The binder, a nanobody, covers a patch of strands and adjoining loops on a nuclear transport factor 2 family protein from Rheinheimera. Hydrophobic side chains line this surface, with charged and polar ones among them. The structures and binding effects described here all come from calculation, with no measurement behind them.

Target sequence: MISLNPTIASYWHAFNRHDTEALLSCFDPEAVLLYQNQIWVGCADIQRWQHQHQQQLQLVGAAEQAGQTLVQAKAGQQVWCYMFALQDGKISRLIVEPGVAA

Starting nanobody: QVQLVESGGGLVQAGGSLRLSCAASGFTVRFNLVWWYRQAPGKEREWVAAIGPFTGYTWYADSVKGRFTISRDNAKNTVYLQMNSLKPEDTAVYYCNVERFLSDGGLDSYWGQGTQVTVSA

This is the structural model for those sequences.
Amino acid sequence: MISLNPTIASYWHAFNRHDTEALLSCFDPEAVLLYQNQIWVGCADIQRWQHQHQQQLQLVGAAEQAGQTLVQAKAGQQVWCYMFALQDGKISRLIVEPGVAA
Amino acid sequence: QVQLVESGGGLVQAGGSLRLSCAASGFTVRFNLVWWYRQAPGKEREWVAAIGPFTGYTWYADSVKGRFTISRDNAKNTVYLQMNSLKPEDTAVYYCNVERFLSDGGLDSYWGQGTQVTVSA
Repeated sequence: MISLNPTIASYWHAFNRHDTEALLSCFDPEAVLLYQNQIWVGCADIQRWQHQHQQQLQLVGAAEQAGQTLVQAKAGQQVWCYMFALQDGKISRLIVEPGVAA
Repeated sequence: QVQLVESGGGLVQAGGSLRLSCAASGFTVRFNLVWWYRQAPGKEREWVAAIGPFTGYTWYADSVKGRFTISRDNAKNTVYLQMNSLKPEDTAVYYCNVERFLSDGGLDSYWGQGTQVTVSA
């Protein structure tokens, strides 16, 4: 059984509401986002990323794999696998890869 | 003890190729985020390639896309950077960085010592 960390839960709510200030507050100032085919570094980059990626995300599942928490979400028809790493309660890394069958 | 050892650097003519290796000990590379960075004289260290923890999905900086390929050999616990069509601008010390995901959601970061790549015109 996997429960979402409050910071990760806040990320989903902020992203889907397009709340830029709330979203950026979920990230460490030096966070790195490996999102699909691009990498975004730091708050200014992540803000630009957010403005370019305003799709709704539907959380479809969460699983443990190799000691890491994977979260699956839909963006339109595509399933993506999200991996969050935290430092001091903030997202330090967010890795998003094409969905992988459980 | 975690150790990362880069190798494969050297002097090469423009248009040539090199393959860098990053051999890990004390942990596996399979379930970790692995980066190649480079640092040219007088410049800040910059990432050039990354390979993801699960599917082996890869990321490349625009300056190397189409020329460099990152790969992982789990049996040898080694990550590679194949560098083709090298340019003088690729001259730098290349570093392997492994970001190890911890069970509590945290992250450890480990760096190798670096390997020099020099591309002459």

Numbering runs sequentially along each chain, without an antibody scheme. At the start, the binder's CDR1 rests on target Val32, Leu34, Ile39, Ala66 and Ile95. CDR2 spans the target's Gln36 to Ile39 stretch, Leu70, Met83 and Glu97, while CDR3 meets target Gln68, Ala85 and Arg93. Every substitution is made in the binder, on the running best, which begins as the starting design.

Trial 1, S103N in CDR3, leaves predicted binding about the same. Ser103 only grazes target Gly67 and Gln68, and asparagine likewise brushes Ala66 and Gly67. Neither small polar side chain seems to do much at this edge, and the serine stays.

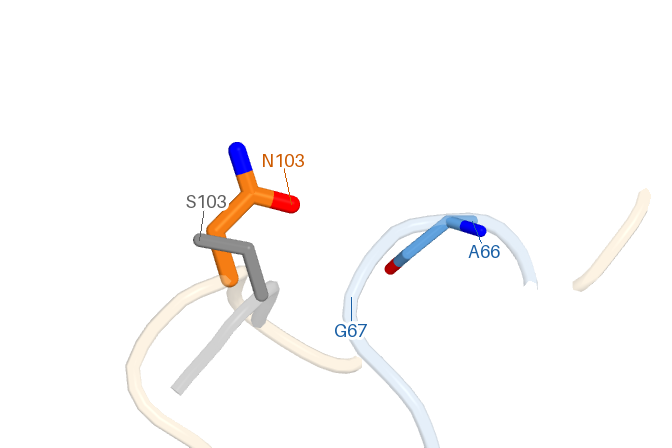
S103N beside target Ala66 and Gly67, with the old side chain gray, the new one orange and target residues blue. Only one of the repeated predictions is pictured each time, with dashes for its possible hydrogen bonds; the text goes by what most predictions agree on, which may be fewer bonds.

Trial 2 pairs G52I and F54I in CDR2 and is predicted to diminish binding. Ile52 reaches target Ile95, but Ile54 has no lasting contact where phenylalanine lay against target Leu70 and Met83. The binder's Leu33, Trp35 and Pro53 also lose some packing. Either substitution could be responsible, and neither is kept.

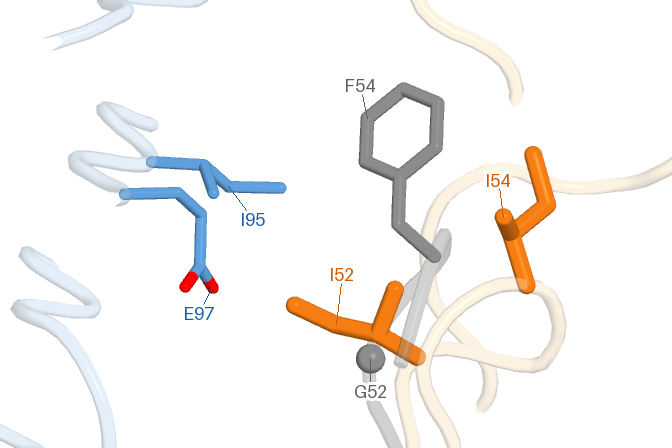
G52I and F54I near target Ile95 and Glu97, with the old binder laid onto the new pose.

Trial 3 combines F31L, P53I and F101W, which together are predicted to diminish binding. In CDR1, Leu31 scarcely reaches target Ala66, on which phenylalanine rested. Ile53 keeps proline's contacts with target Met83 and Ile95, and Trp101 in CDR3 adds target Phe84 and Arg93. The contacts do not clearly explain the decline, and the set is dropped.

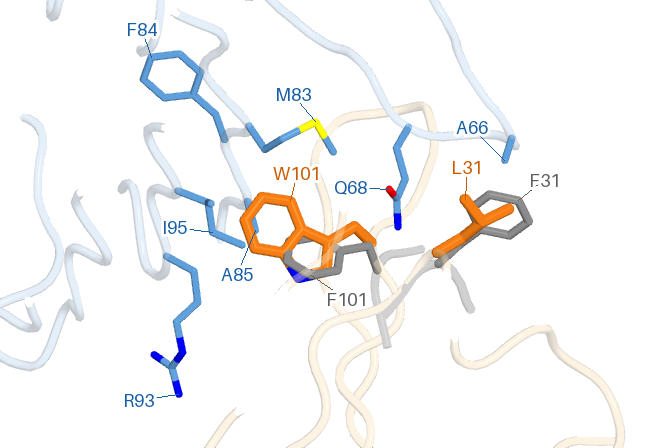
F31L and F101W with target Ala66, Gln68, Met83, Ala85, Arg93 and Ile95.

In trial 4, F31L with W59R is predicted to diminish binding sharply, and no reliable pose emerges. Trp59 in CDR2 had covered target Leu34, Ile39 and Ile95 and hydrogen-bonded to the Gln36 backbone. A charged arginine may suit that greasy patch poorly, though Leu31 could contribute. Both are discarded.

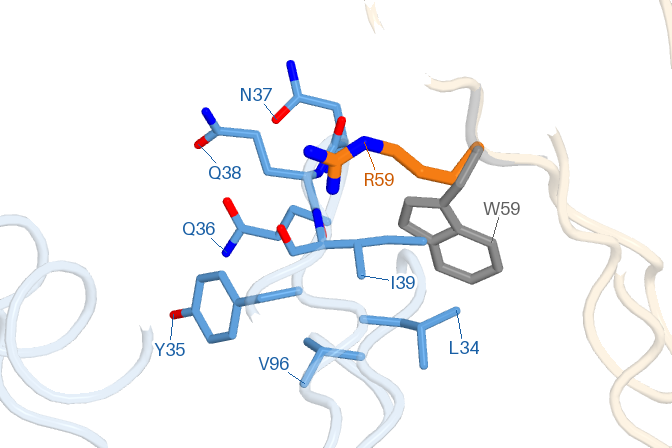
W59R laid onto the earlier design's pose, near target Leu34 and Gln36 to Ile39.

Predicted binding is essentially unchanged by F54W in trial 5. The larger ring keeps target Leu70 and trades Met83 for Cys81. The site seems to accept either aromatic side chain, and Phe54 remains.

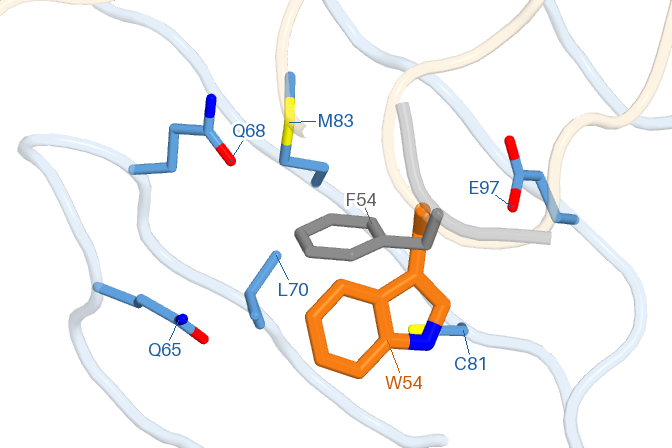
F54W among target Leu70, Cys81 and Met83.

Trial 6, G52F, is predicted to diminish binding. Glycine only skirts target Glu97, whereas phenylalanine presses on Leu34, Ile39 and Ile95. The pose shifts, and the binder's Leu33 loses target Leu34 and Ile95 while Trp35 loses Val32. The ring apparently displaces existing packing, and it is not retained.

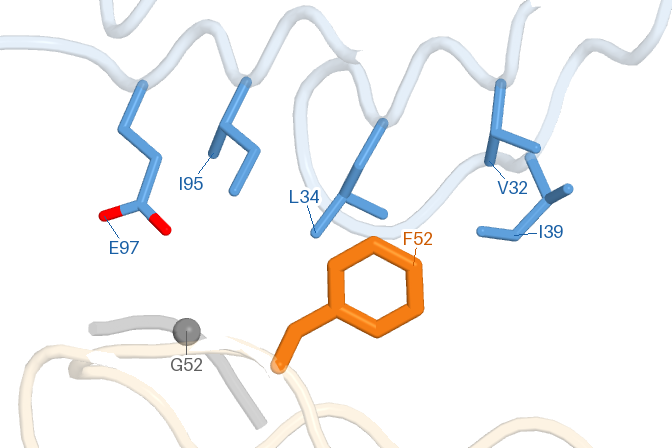
G52F with target Val32, Leu34, Ile39, Ile95 and Glu97.

Trial 7 brings L33F, F54Y and S103T, and is predicted to diminish binding severely. With no dependable pose, the new contacts are unknown. Phe33 might crowd target Leu34 and Ile95, where leucine fitted, or the Tyr54 hydroxyl might sit badly near target Leu70 and Met83. The cause is unresolved, and none is kept.

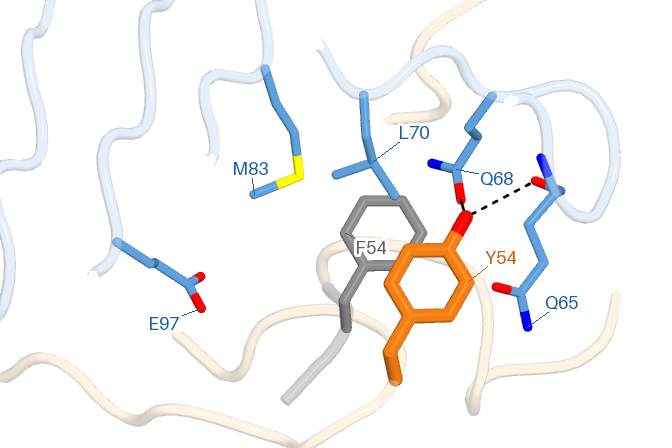
F54Y near target Gln65, Gln68, Leu70, Met83 and Glu97.

Trial 8, E99D in CDR3, is predicted to boost binding. Aspartate preserves the salt bridge to target Arg93 while giving up glutamate's packing against it, and binder Leu107 gains a backbone hydrogen bond to target Gln87. The shorter acid may let the loop settle more closely. This variant becomes the running best.

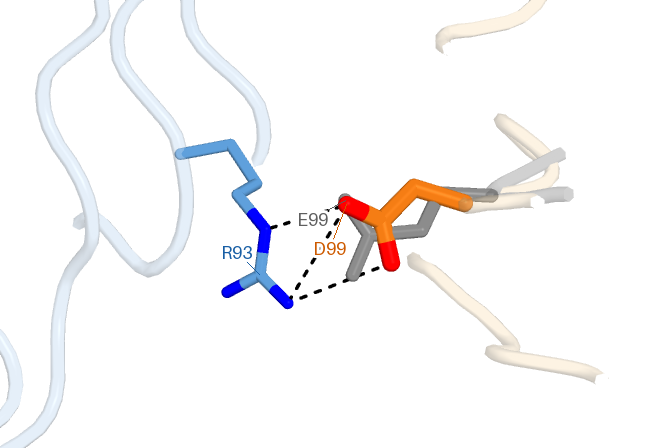
E99D beside target Arg93.

Y57F and S103P, in trial 9, are predicted to diminish binding. Phe57 in CDR2 keeps tyrosine's packing on target Gln36, Glu97 and Pro98, and Pro103 stays peripheral, but binder Phe101 loses touch with target Arg93. Proline might constrain CDR3, or the missing hydroxyl might matter. The pair is set aside.

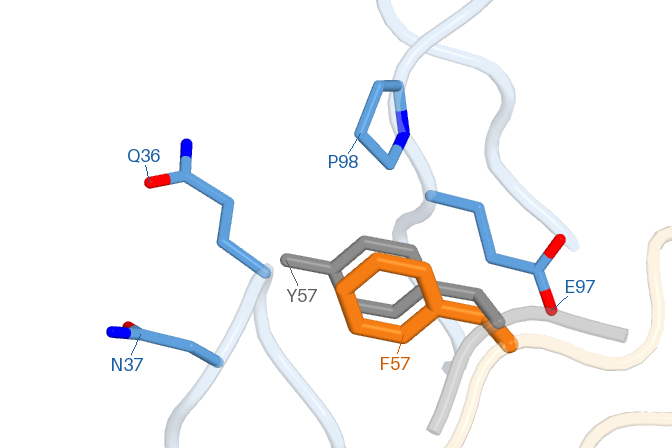
Y57F with target Gln36, Asn37, Glu97 and Pro98.

Trial 10 joins W59I, S103A and D104N and is predicted to diminish binding. Ile59 holds target Leu34, Asn37 and Ile39 but gives up Gln38, Ile95 and the hydrogen bond to the Gln36 backbone. Positions 103 and 104 had only glancing contact near target Gly67, so the lost tryptophan is the likelier cause. Nothing carries forward.

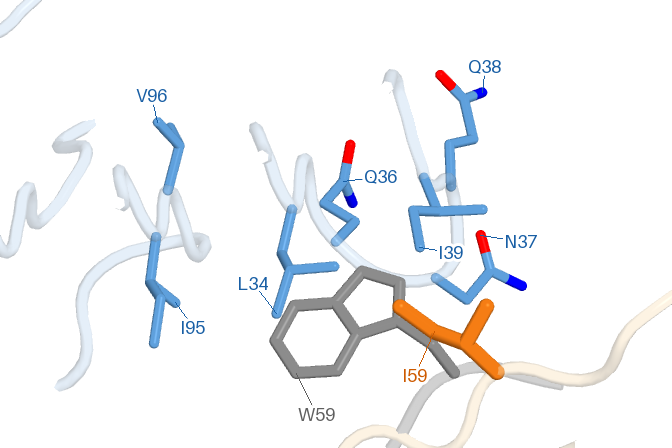
W59I with target Leu34, Gln36 to Ile39, and Ile95.

In trial 11, T55F in CDR2 is predicted to diminish binding. Thr55 hydrogen-bonds to target Glu97 through both backbone and side chain, whereas phenylalanine merely packs on Cys81 and Glu97. In this setting the carboxylate probably loses polar partners without compensation, and threonine stays.

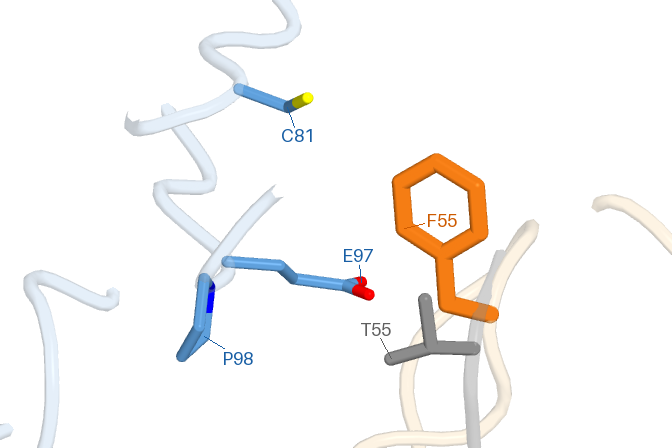
T55F with target Cys81, Glu97 and Pro98.

Trial 12 tests W59I alone, and it is predicted to diminish binding. The smaller side chain again forfeits target Gln38, Ile95 and the Gln36 hydrogen bond, while binder Thr55 loses its backbone bond to target Glu97. This substitution could therefore account for the direction of trial 10. The running best keeps Trp59.

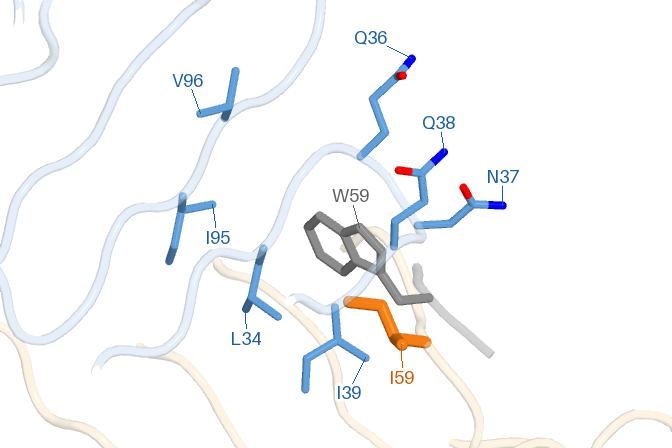
W59I near target Leu34, Gln36, Asn37, Gln38, Ile39 and Ile95.

Trial 13, G52D with F101M, is predicted to diminish binding greatly and yields no trustworthy pose. Asp52 would place a negative charge near target Glu97, and Met101 removes the ring that lay across target Met83, Ala85, Arg93 and Ile95. Repulsion and poorer packing are both plausible, and both substitutions are dropped.

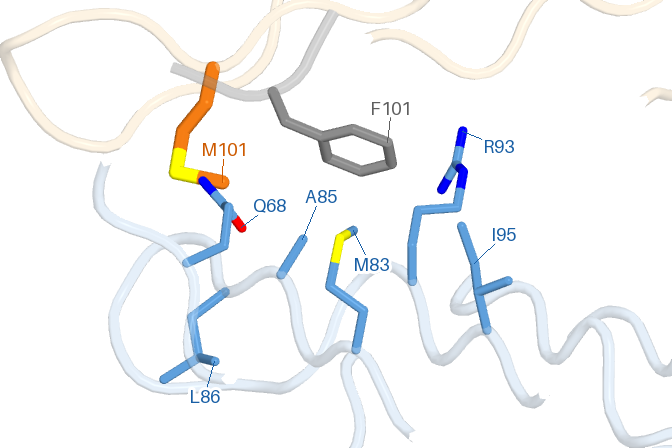
F101M laid onto the earlier design's pose, near target Met83, Ala85, Arg93 and Ile95.

Trial 14 couples G52S with W59I and is predicted to boost binding. Ser52 hydrogen-bonds to target Glu97, which glycine hardly reached, and Ile59 packs as in trial 12. Only the serine separates these variants, so it earns the credit in this background. It is small and uncharged, and can apparently satisfy the carboxylate without crowding. Both substitutions enter the running best.

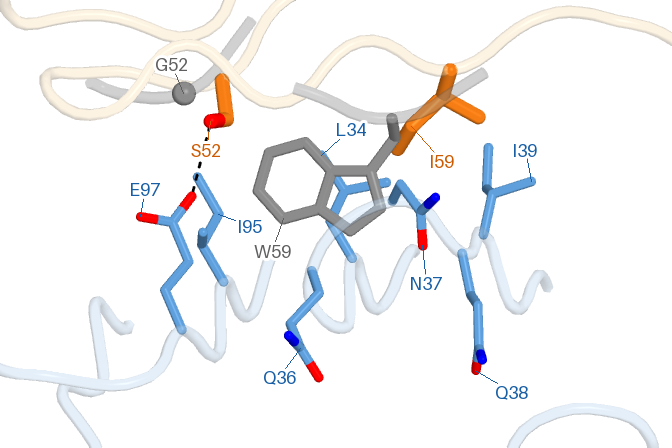
G52S and W59I with target Leu34, Asn37, Ile39 and Glu97.

Y57S, in trial 15, is predicted to diminish binding. Tyr57 lies against target Gln36, Asn37, Glu97 and Pro98, while serine makes only faint contact with Gln36 and Glu97. Nothing appears to replace the ring's coverage, so tyrosine stays.

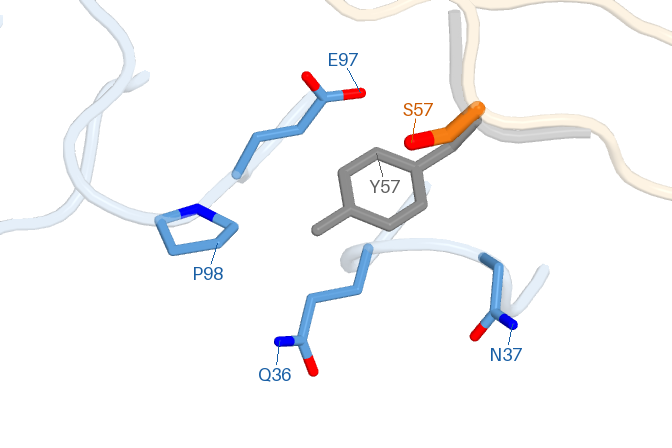
Y57S with target Gln36, Asn37, Glu97 and Pro98.

Trial 16 makes F31N and Y57S together and is predicted to diminish binding sharply. Asn31 keeps the backbone hydrogen bond to target Gln68 but loses the packing on Ala66, and Ser57 only brushes target Asn37 and Glu97. Comparison with trial 15 suggests that removing the ring at 31 deepens the loss here. Neither is adopted.

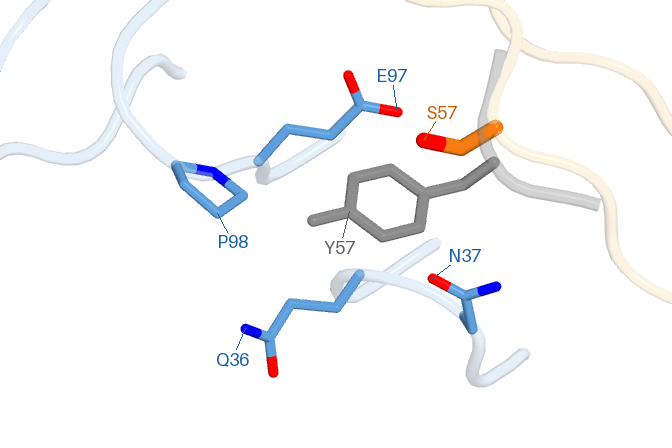
Y57S near target Gln36, Asn37, Glu97 and Pro98.

Trial 17 combines F31N, T55F and Y57S, and is predicted to boost binding. Asn31 retains the backbone bond to target Gln68. Phe55 gives up threonine's hydrogen bond and packs on target Cys81, Glu97, Val100 and Ala101, while Ser57 hydrogen-bonds to Glu97 and rests on Gln36. Binder Thr58 gains a backbone bond to target Asn37.

T55F is the only difference from trial 16, so it drives the reversal, despite its result in trial 11. Plausibly, Ser52 and Ser57 now satisfy target Glu97, and removing Tyr57 gives the new ring room against the target's C-terminal tail. All three substitutions join the running best.

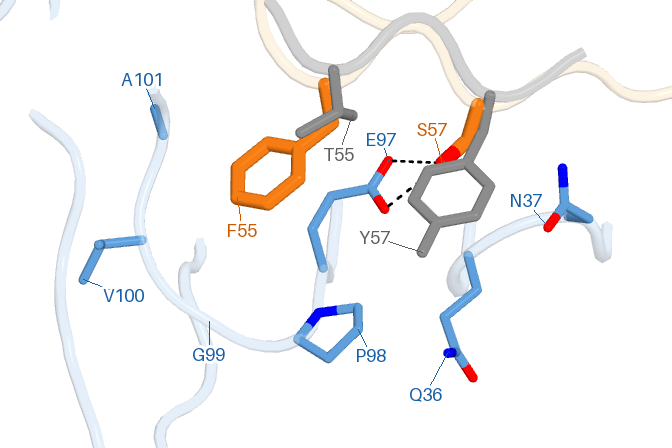
T55F and Y57S with target Gln36, Glu97, Val100 and Ala101.

The overall best design carries F31N, G52S, T55F, Y57S, W59I and E99D. It is predicted to bind far better than the start, and its interface is modelled with confidence.

Final nanobody: QVQLVESGGGLVQAGGSLRLSCAASGFTVRNNLVWWYRQAPGKEREWVAAISPFFGSTIYADSVKGRFTISRDNAKNTVYLQMNSLKPEDTAVYYCNVDRFLSDGGLDSYWGQGTQVTVSA

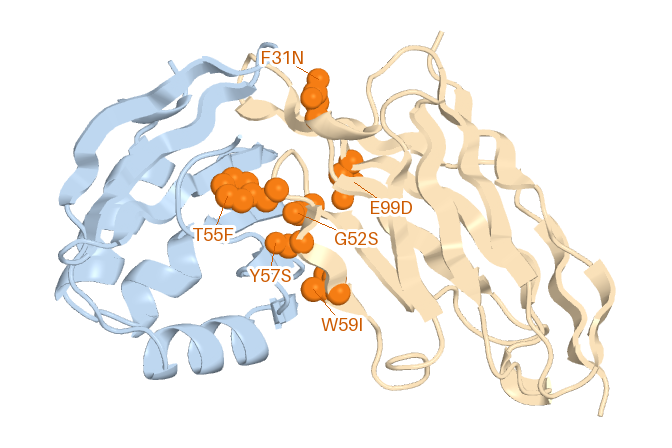
The final complex, target pale blue and binder pale orange, with side chains that differ from the start as orange spheres.

The predictions favor hydrophobic cover for the target's strands. Binder Leu33, Trp35, Trp47 and Ile59 share target Val32, Leu34 and Ile39, while Pro53 and Phe101 cover Met83 and Ile95. Position 54 suits an aromatic side chain, phenylalanine or tryptophan, against target Leu70. In CDR3, a short acid at 99 is favored opposite target Arg93, alongside backbone hydrogen bonds to target Gln68, Leu86 and Gln87.

Target Glu97 is best served by small hydroxyl donors at binder positions 52 and 57, with phenylalanine at 55 reaching the target's tail. These choices depend on one another: Phe55, Ser57 and Ile59 each diminish predicted binding when introduced alone, and Asn31 is supported only in the final combination.

The predictions argue against bulk at 52 and against removing an aromatic ring without replacing its packing or polar support. An acid at 52, arginine at 59, phenylalanine at 33 and methionine at 101 also warrant caution, although each appears only alongside other substitutions.